# A minibinder against a DUF1904 family protein

The starting design was a 64-residue minibinder that laid a long helix and one strand against a mostly helical face of a DUF1904 family protein from Odoribacteraceae. All structures and binding effects described here were computed, and none was measured.

Target sequence: MPFFKFHFVEASRMAGVSRRMADRLQETIGCPREHIVFELIHSSVVEDVTIKSGNDWPYVEVDYFERPPEVQHEVAKVIYECLMAAGYQNSDVYFRYLTPENYYENGACLK

Starting binder sequence: GIIRVKAQVTENASVTVTKDEDGTVTMQPDINVAAYENDLQEHADVVDAVFDTAEKLQAELRAQ

Predicted structure:
């Protein structure tokens, strides 16, 4: 069950790349397609005396059950390439690992 | 040397595929997203076409 949280990505741009990104991520991770869900995180940036709604350098948080490094490199590459297709030439991606002991589905621990 | 191939997929969408001296093959899409802001299905179809084209070019450059 991977979770993808996109910061500073516009909804219409994400929608335009989401089908291709989901297909490539499913192929890379090897999970059911319904497990691939993209969440958009909206925030404002305060820079000196300027308030901006958005940023041209999005960052992506990936929370998933750990995969081998070669799979993780490919996941990061897929996200980067698809964000370029969405018009974002720069982006950051980082990973946090879920564990069965800390994951509950409908109140039940995965173990 | 470095080999760089650019493909124009639509008037508003292209991709550049590069083979570096170490044999690494990368792709860089360039899509004018404003051109598709009012038609998300067309945007998704163009994205697919861009990546399909890029994958074909990457395979060709890797075979050299």
């Amino acid at each position: 069950m991977p979770f993808f949280k996109f910061h500073f990505v516009e909804a219409s741009r994400m929608a335009g790349v989401s089908r291709r990104m989901a297909d490539r991520l499913q192929e890379t991770i090897g999970c059911p397609r319904e497990h691939i869900v993209f969440e958009l995180i909206h925030s404002s940036v305060v820079e000196d005396v300027t308030i901006k709604s958005g940023n041209d350098w999005p960052y992506v948080e990936v929370d998933y059950f750990e995969r081998p490094p070669e799979v993780q490199h490919e996941v990061a590459k897929v996200i980067y390439e698809c964000l370029m297709a969405a018009g974002y030439q720069n982006s950051d991606v980082y990973f946090r690992y879920l564990t069965p002991e800390n994951y509950y589905e409908n109140g039940a621990c995965l173990k | 040397g470095i080999i760089r191939v650019k493909a124009q997929v639509t008037e508003n969408a292209s991709v550049t595929v590069t083979k570096d001296e170490d044999g690494t093959v990368t792709m860089q899409p360039d899509i004018n997203v404003a051109a598709y802001e009012n038609d998300l299905q067309e945007h998704a179809d163009v994205v697919d076409a861009v990546f399909d084209t890029a994958e074909k070019l990457q395979a060709e450059l890797r075979a050299q």

Along the binder's helix, Leu40, His43 and Val47 followed the target from Ser12 to Arg20, and Phe51 sat among the target's Arg20, Arg24, Glu81, Cys82 and Ala85. The binder's Asp45, Asp48, Asp52 and Glu55 formed salt bridges with the target's Arg19, Arg20 or both. Its third strand, from Met27 to Ile31, ran beside the target's Glu81, Met84 and Ala85. Each new design was made from, and compared with, the best one so far, which I call the working design.

## The binder's helix, from Gly16 to Arg24 of the target

The first substitution, D48E, was predicted to impair binding. Asp48, in the binder's helix, had bridged the target's Arg19 and Arg20, whereas glutamate paired only with Arg20. Other contacts went too, including the bridge from the binder's Asp45 to Arg19. The charge was unchanged, so the extra methylene probably misplaced the carboxylate.

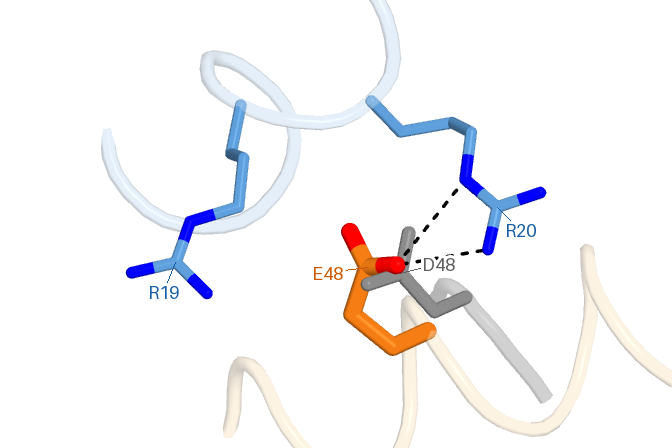
D48E beside the target's Arg19 and Arg20, with the old side chain gray, the new one orange and target residues blue. These views use one predicted model apiece and draw its polar contacts as dashes; a bond that most other predictions lack is treated as absent in the text.

T10V/H43Y was predicted to improve binding and became the working design. Position 10, in the first strand, made no lasting target contact with either side chain. In the helix, His43 had met only the target's Gly16, while tyrosine also lay against Arg13 and hydrogen-bonded to the Ala85 backbone. That longer reach is a plausible explanation, although the substitutions were not separated.

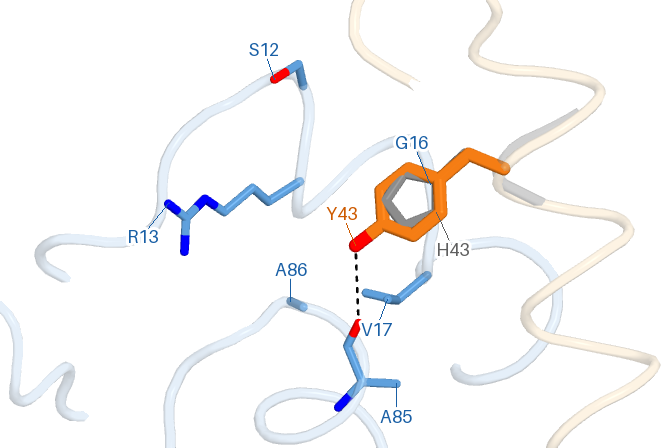
H43Y with the target's Arg13, Gly16, Ala85 and their neighbors.

D48E/F51K was predicted to impair binding severely, and the binder could no longer be placed reliably. Besides repeating the unfavorable glutamate, it replaced the ring of Phe51 with a positive charge near the target's Arg20 and Arg24. Lost packing and repulsion may both have contributed.

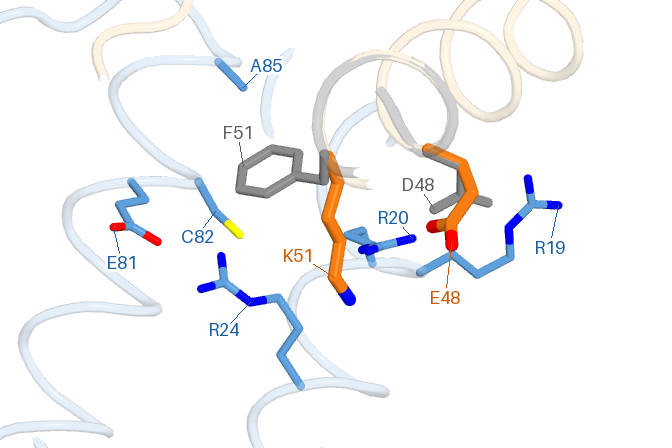
D48E/F51K laid onto the earlier design's pose, near the target's Arg19, Arg20, Arg24 and Ala85.

With A44Y/V47I, binding was predicted to be greatly impaired. The binder's Ala44 had only grazed the target's Gly16 and Arg19; tyrosine pressed against Ala15 and Gly16, while position 47 kept Val17 but traded Arg20 for Gly16. The binder's Val25 and Met27 gained backbone hydrogen bonds, but the Tyr43 hydrogen bond, the Asp45 salt bridge and the contact of Phe51 with the target's Glu81 disappeared. The added bulk may have shifted the whole helix.

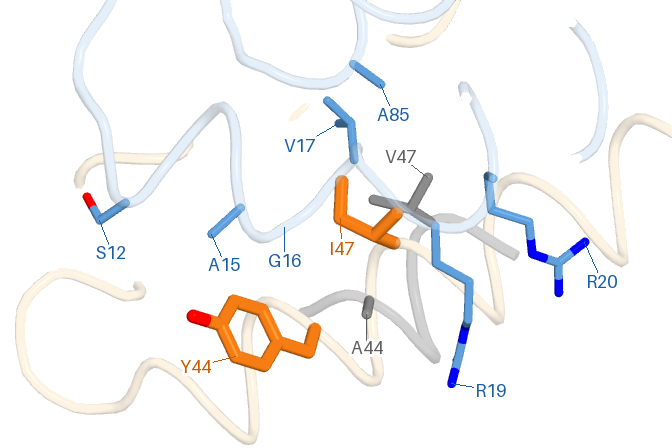
A44Y/V47I facing the target's Ala15, Gly16, Val17 and Arg20.

On its own, Y43W was predicted to impair binding. Tryptophan still covered the target's Arg13 and Gly16 and reached Ala86, but made no hydrogen bond to the Ala85 backbone. A well-placed hydroxyl seemed to be worth more here than a larger ring.

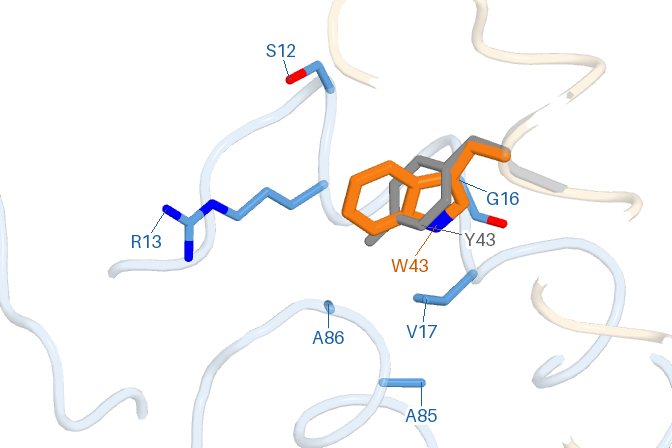
Y43W among the target's Arg13, Gly16, Ala85 and Ala86.

L40F/F51D was predicted to impair binding heavily, leaving no dependable model of the complex. Leu40 had rested against the target's Ser12, and Phe51 had spanned both target helices. Aspartate offers little nonpolar surface and could have clashed in charge with the target's Glu81, but this pair could not apportion the loss.

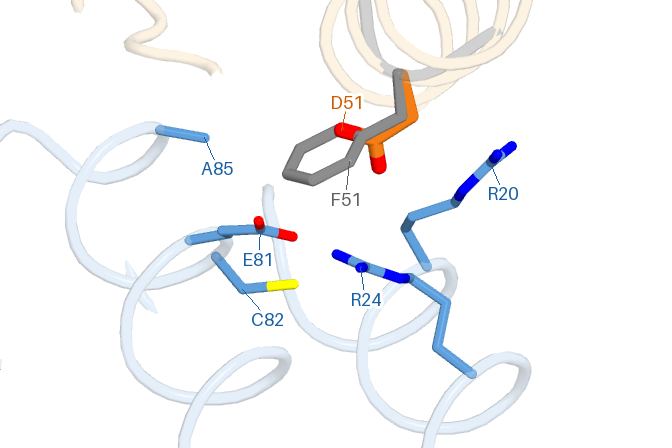
F51D laid onto the earlier design's pose, with the target's Arg20, Arg24, Glu81, Cys82 and Ala85.

Next came D52A, which was predicted to impair binding. Alanine gave up the salt bridge to the target's Arg20, and the binder's Asp48, one helical turn away, lost its own bridge to that arginine. The two carboxylates apparently worked together to hold the flexible side chain in place.

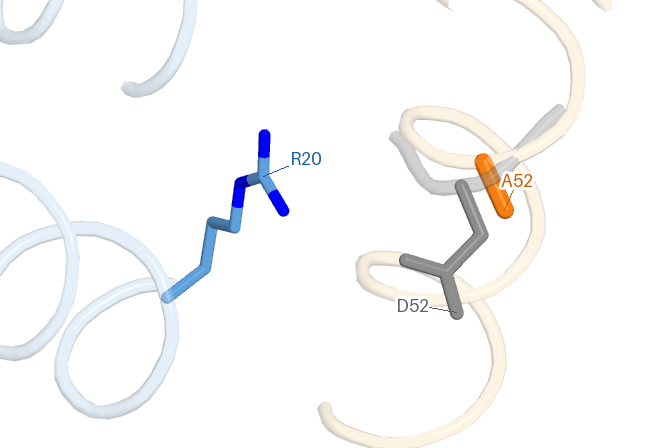
D52A opposite the target's Arg20.

For F51Y/D52N, the prediction was sharply impaired binding, with the binder's position left uncertain. Asparagine removed the charge that had paired with the target's Arg20, and tyrosine added a hydroxyl to a ring already closely surrounded. That hydroxyl may have lacked room or a partner, though tyrosine was never tried alone here.

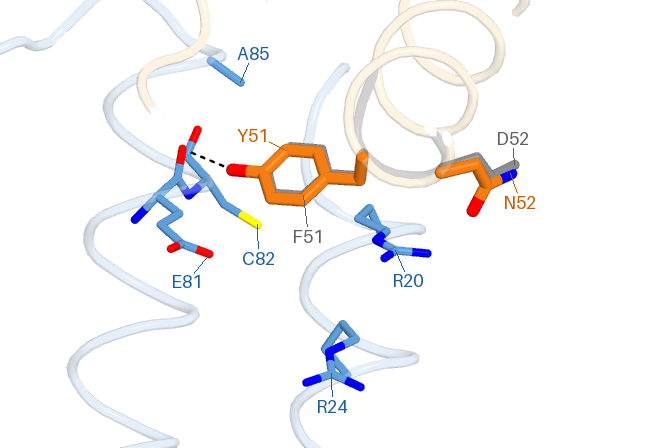
F51Y/D52N near the target's Arg20, Arg24, Glu81, Cys82 and Ala85.

## The third strand and the flanks of Phe51

Q28R, in the binder's third strand, was predicted to improve binding. Glutamine had lain against the target's Met84 and hydrogen-bonded to Gln89. Arginine preserved both interactions and added a hydrogen bond to Tyr80, presumably because its long stem could cover the methionine while its guanidinium reached further. It joined T10V and H43Y in the working design.

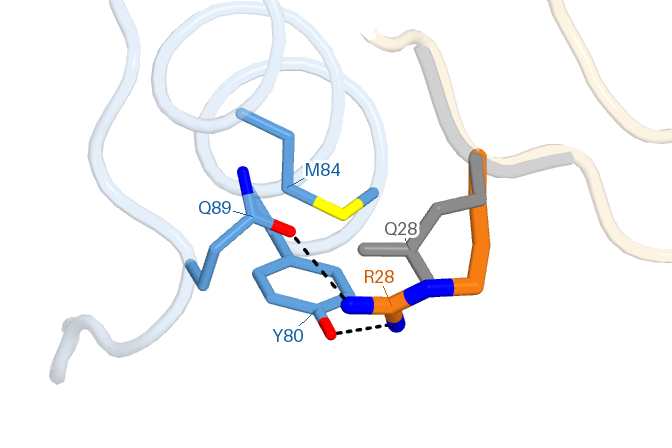
Q28R with the target's Tyr80, Met84 and Gln89.

V47I/D52G was predicted to impair binding markedly. Isoleucine kept the contacts with the target's Val17 and Arg20 and added Ala85, but glycine abandoned the Arg20 salt bridge. The binder's Asp48 again let go of Arg20, its Arg28 lost Gln89, and its Phe51 lost Arg24. Glycine also tends to loosen a helix, so the cost cannot be pinned on isoleucine.

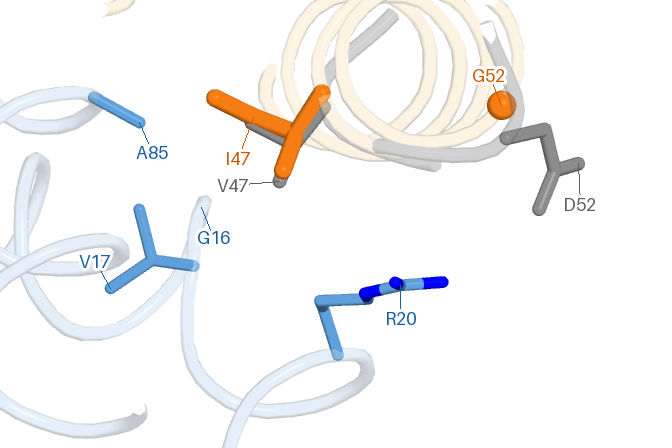
V47I/D52G beside the target's Val17, Arg20 and Ala85.

Y43F/E55K was predicted to impair binding by a wide margin. Phenylalanine stayed against the target's Arg13 and Gly16 but had no hydroxyl for the Ala85 backbone. Further down the helix, lysine lost the bridge that Glu55 had made to the target's Arg20 and brought a like charge into that region. Either change, or both, could have been responsible.

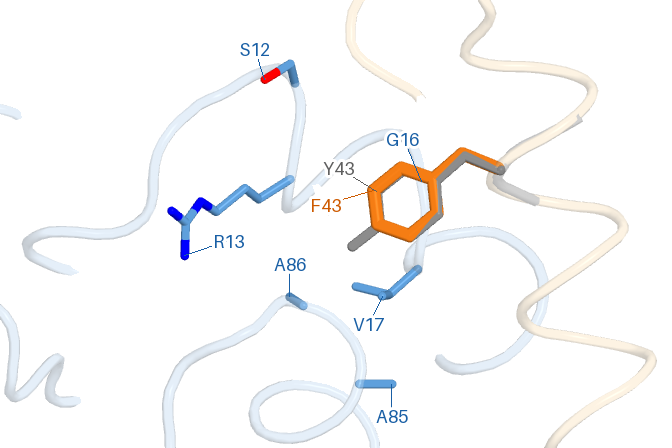
Y43F near the target's Arg13, Gly16 and Ala85.

## The Arg19 edge, the center and the outlying positions

Q41N was predicted to leave binding essentially unchanged and was not kept. Gln41, early in the binder's helix, had only brushed the target's Arg19, and the shorter asparagine made no persistent contact. There was apparently little to lose.

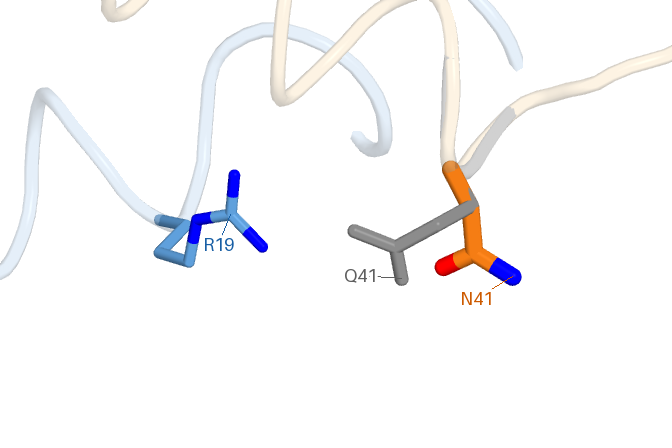
Q41N near the target's Arg19.

R4E/Q41E was predicted to improve binding, and both substitutions entered the working design. Glu41 turned the glancing contact with the target's Arg19 into a salt bridge, while position 4, in the first strand, stayed clear of the target. Both made the binder more negative, which might suit this arginine-rich face, but the pair did not show which mattered.

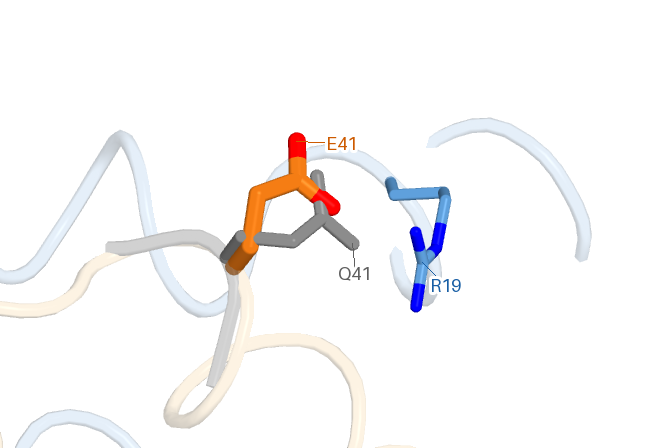
Q41E with the target's Arg19.

With M27N/D48W, binding was predicted to be drastically impaired, and no trustworthy arrangement emerged. Asparagine shortened the strand residue that had leaned on the target's Glu81. Tryptophan put a large, uncharged ring where Asp48 had joined the target's Arg19 and Arg20, a site that had already responded poorly to glutamate.

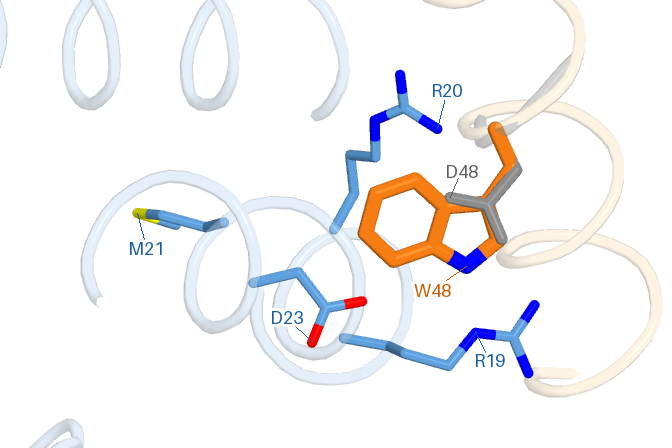
D48W laid onto the earlier design's pose, with the target's Arg19, Arg20, Met21 and Asp23.

M27K/F51R was predicted to impair binding profoundly, again without a credible docking position. In principle, either new positive charge could have paired with the target's Glu81. However, arginine at 51 also faced the target's Arg20 and Arg24 and lacked the nonpolar ring, which may have outweighed any such attraction.

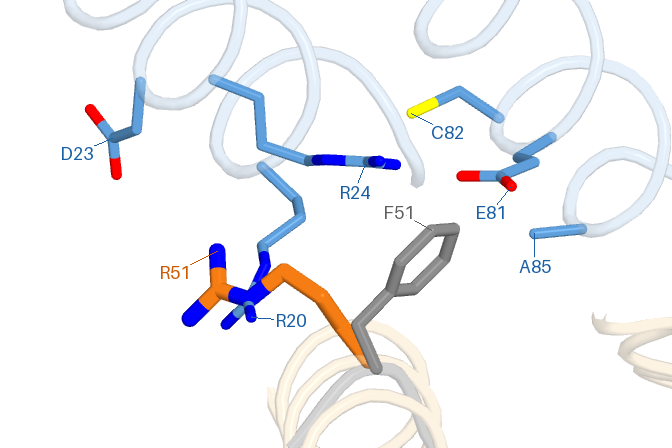
F51R laid onto the earlier design's pose, among the target's Arg20, Arg24, Glu81 and Ala85.

V5I/K56E was predicted to have no appreciable effect on binding and was set aside. Neither position 5, in the first strand, nor position 56, in the helix, engaged the target before or after. Making the binder more negative was therefore not always enough.

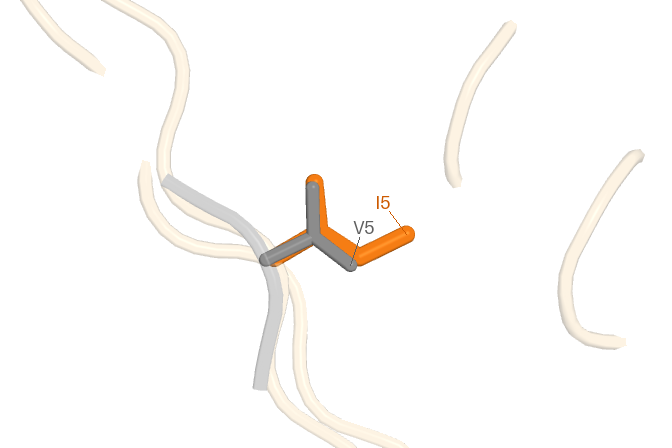
V5I, with no target residue close enough to be drawn.

F51D, this time alone, was predicted to impair binding severely. Aspartate gained a salt bridge to the target's Arg20 but surrendered the ring's contacts with Arg24, Glu81, Cys82 and Ala85. This was the clearest evidence that position 51 served to fill the space between the target helices, a job that a complementary charge could not take over.

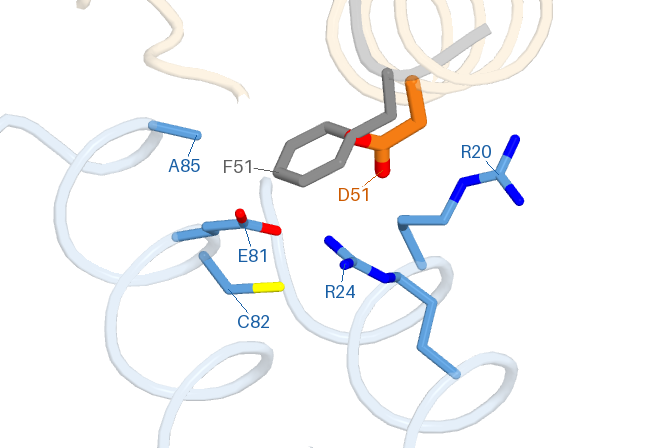
F51D with the target's Arg20, Arg24, Glu81, Cys82 and Ala85.

E41K was predicted to leave binding about the same, so glutamate stayed. Lysine lost the salt bridge to the target's Arg19 and found no other partner, perhaps simply turning toward solvent. That bridge thus seemed dispensable. The earlier gain from R4E/Q41E may have owed something to position 4, but the contacts did not explain it.

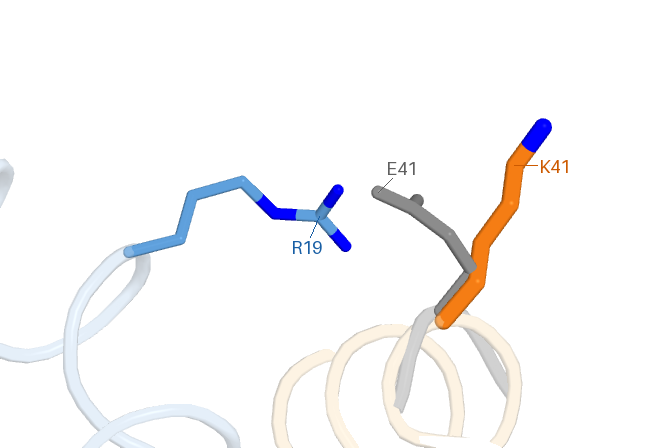
E41K near the target's Arg19.

## What this target wants from a binder

The best design overall carried R4E/T10V/Q28R/Q41E/H43Y. It was predicted to bind far better than the starting design, and its interface was modelled with confidence.

Final binder sequence: GIIEVKAQVVENASVTVTKDEDGTVTMRPDINVAAYENDLEEYADVVDAVFDTAEKLQAELRAQ

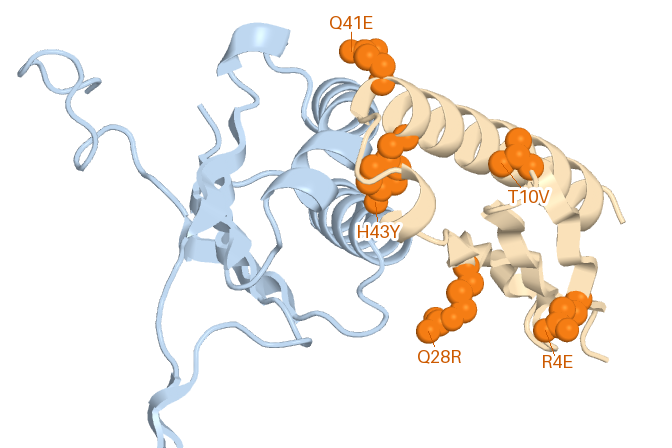
The whole final complex, with the target pale blue, the binder pale orange and the side chains that differ from the start as orange spheres.

The predictions favor phenylalanine at binder position 51, lying between the target's Arg20 and Arg24 on one side and Glu81, Cys82 and Ala85 on the other. Around it they favor acids directed at Arg20, especially a short aspartate at 48, which also reaches Arg19, and another at 52. The binder's Asp45 and Glu55 extend this network, though neither was tested alone.

At the margins, they favor side chains that combine packing with hydrogen bonding: tyrosine at 43, covering the target's Arg13 and Gly16 and bonding to the Ala85 backbone, and arginine at 28, crossing Met84 to meet Tyr80 and Gln89. Position 41 appears tolerant, despite its salt bridge.

The predictions argue against a charge at 51, a longer side chain at 48, loss of the acid at 52 and loss of the hydroxyl at 43. Extra bulk at 44 and 47 also looks risky, although that evidence comes only from paired substitutions.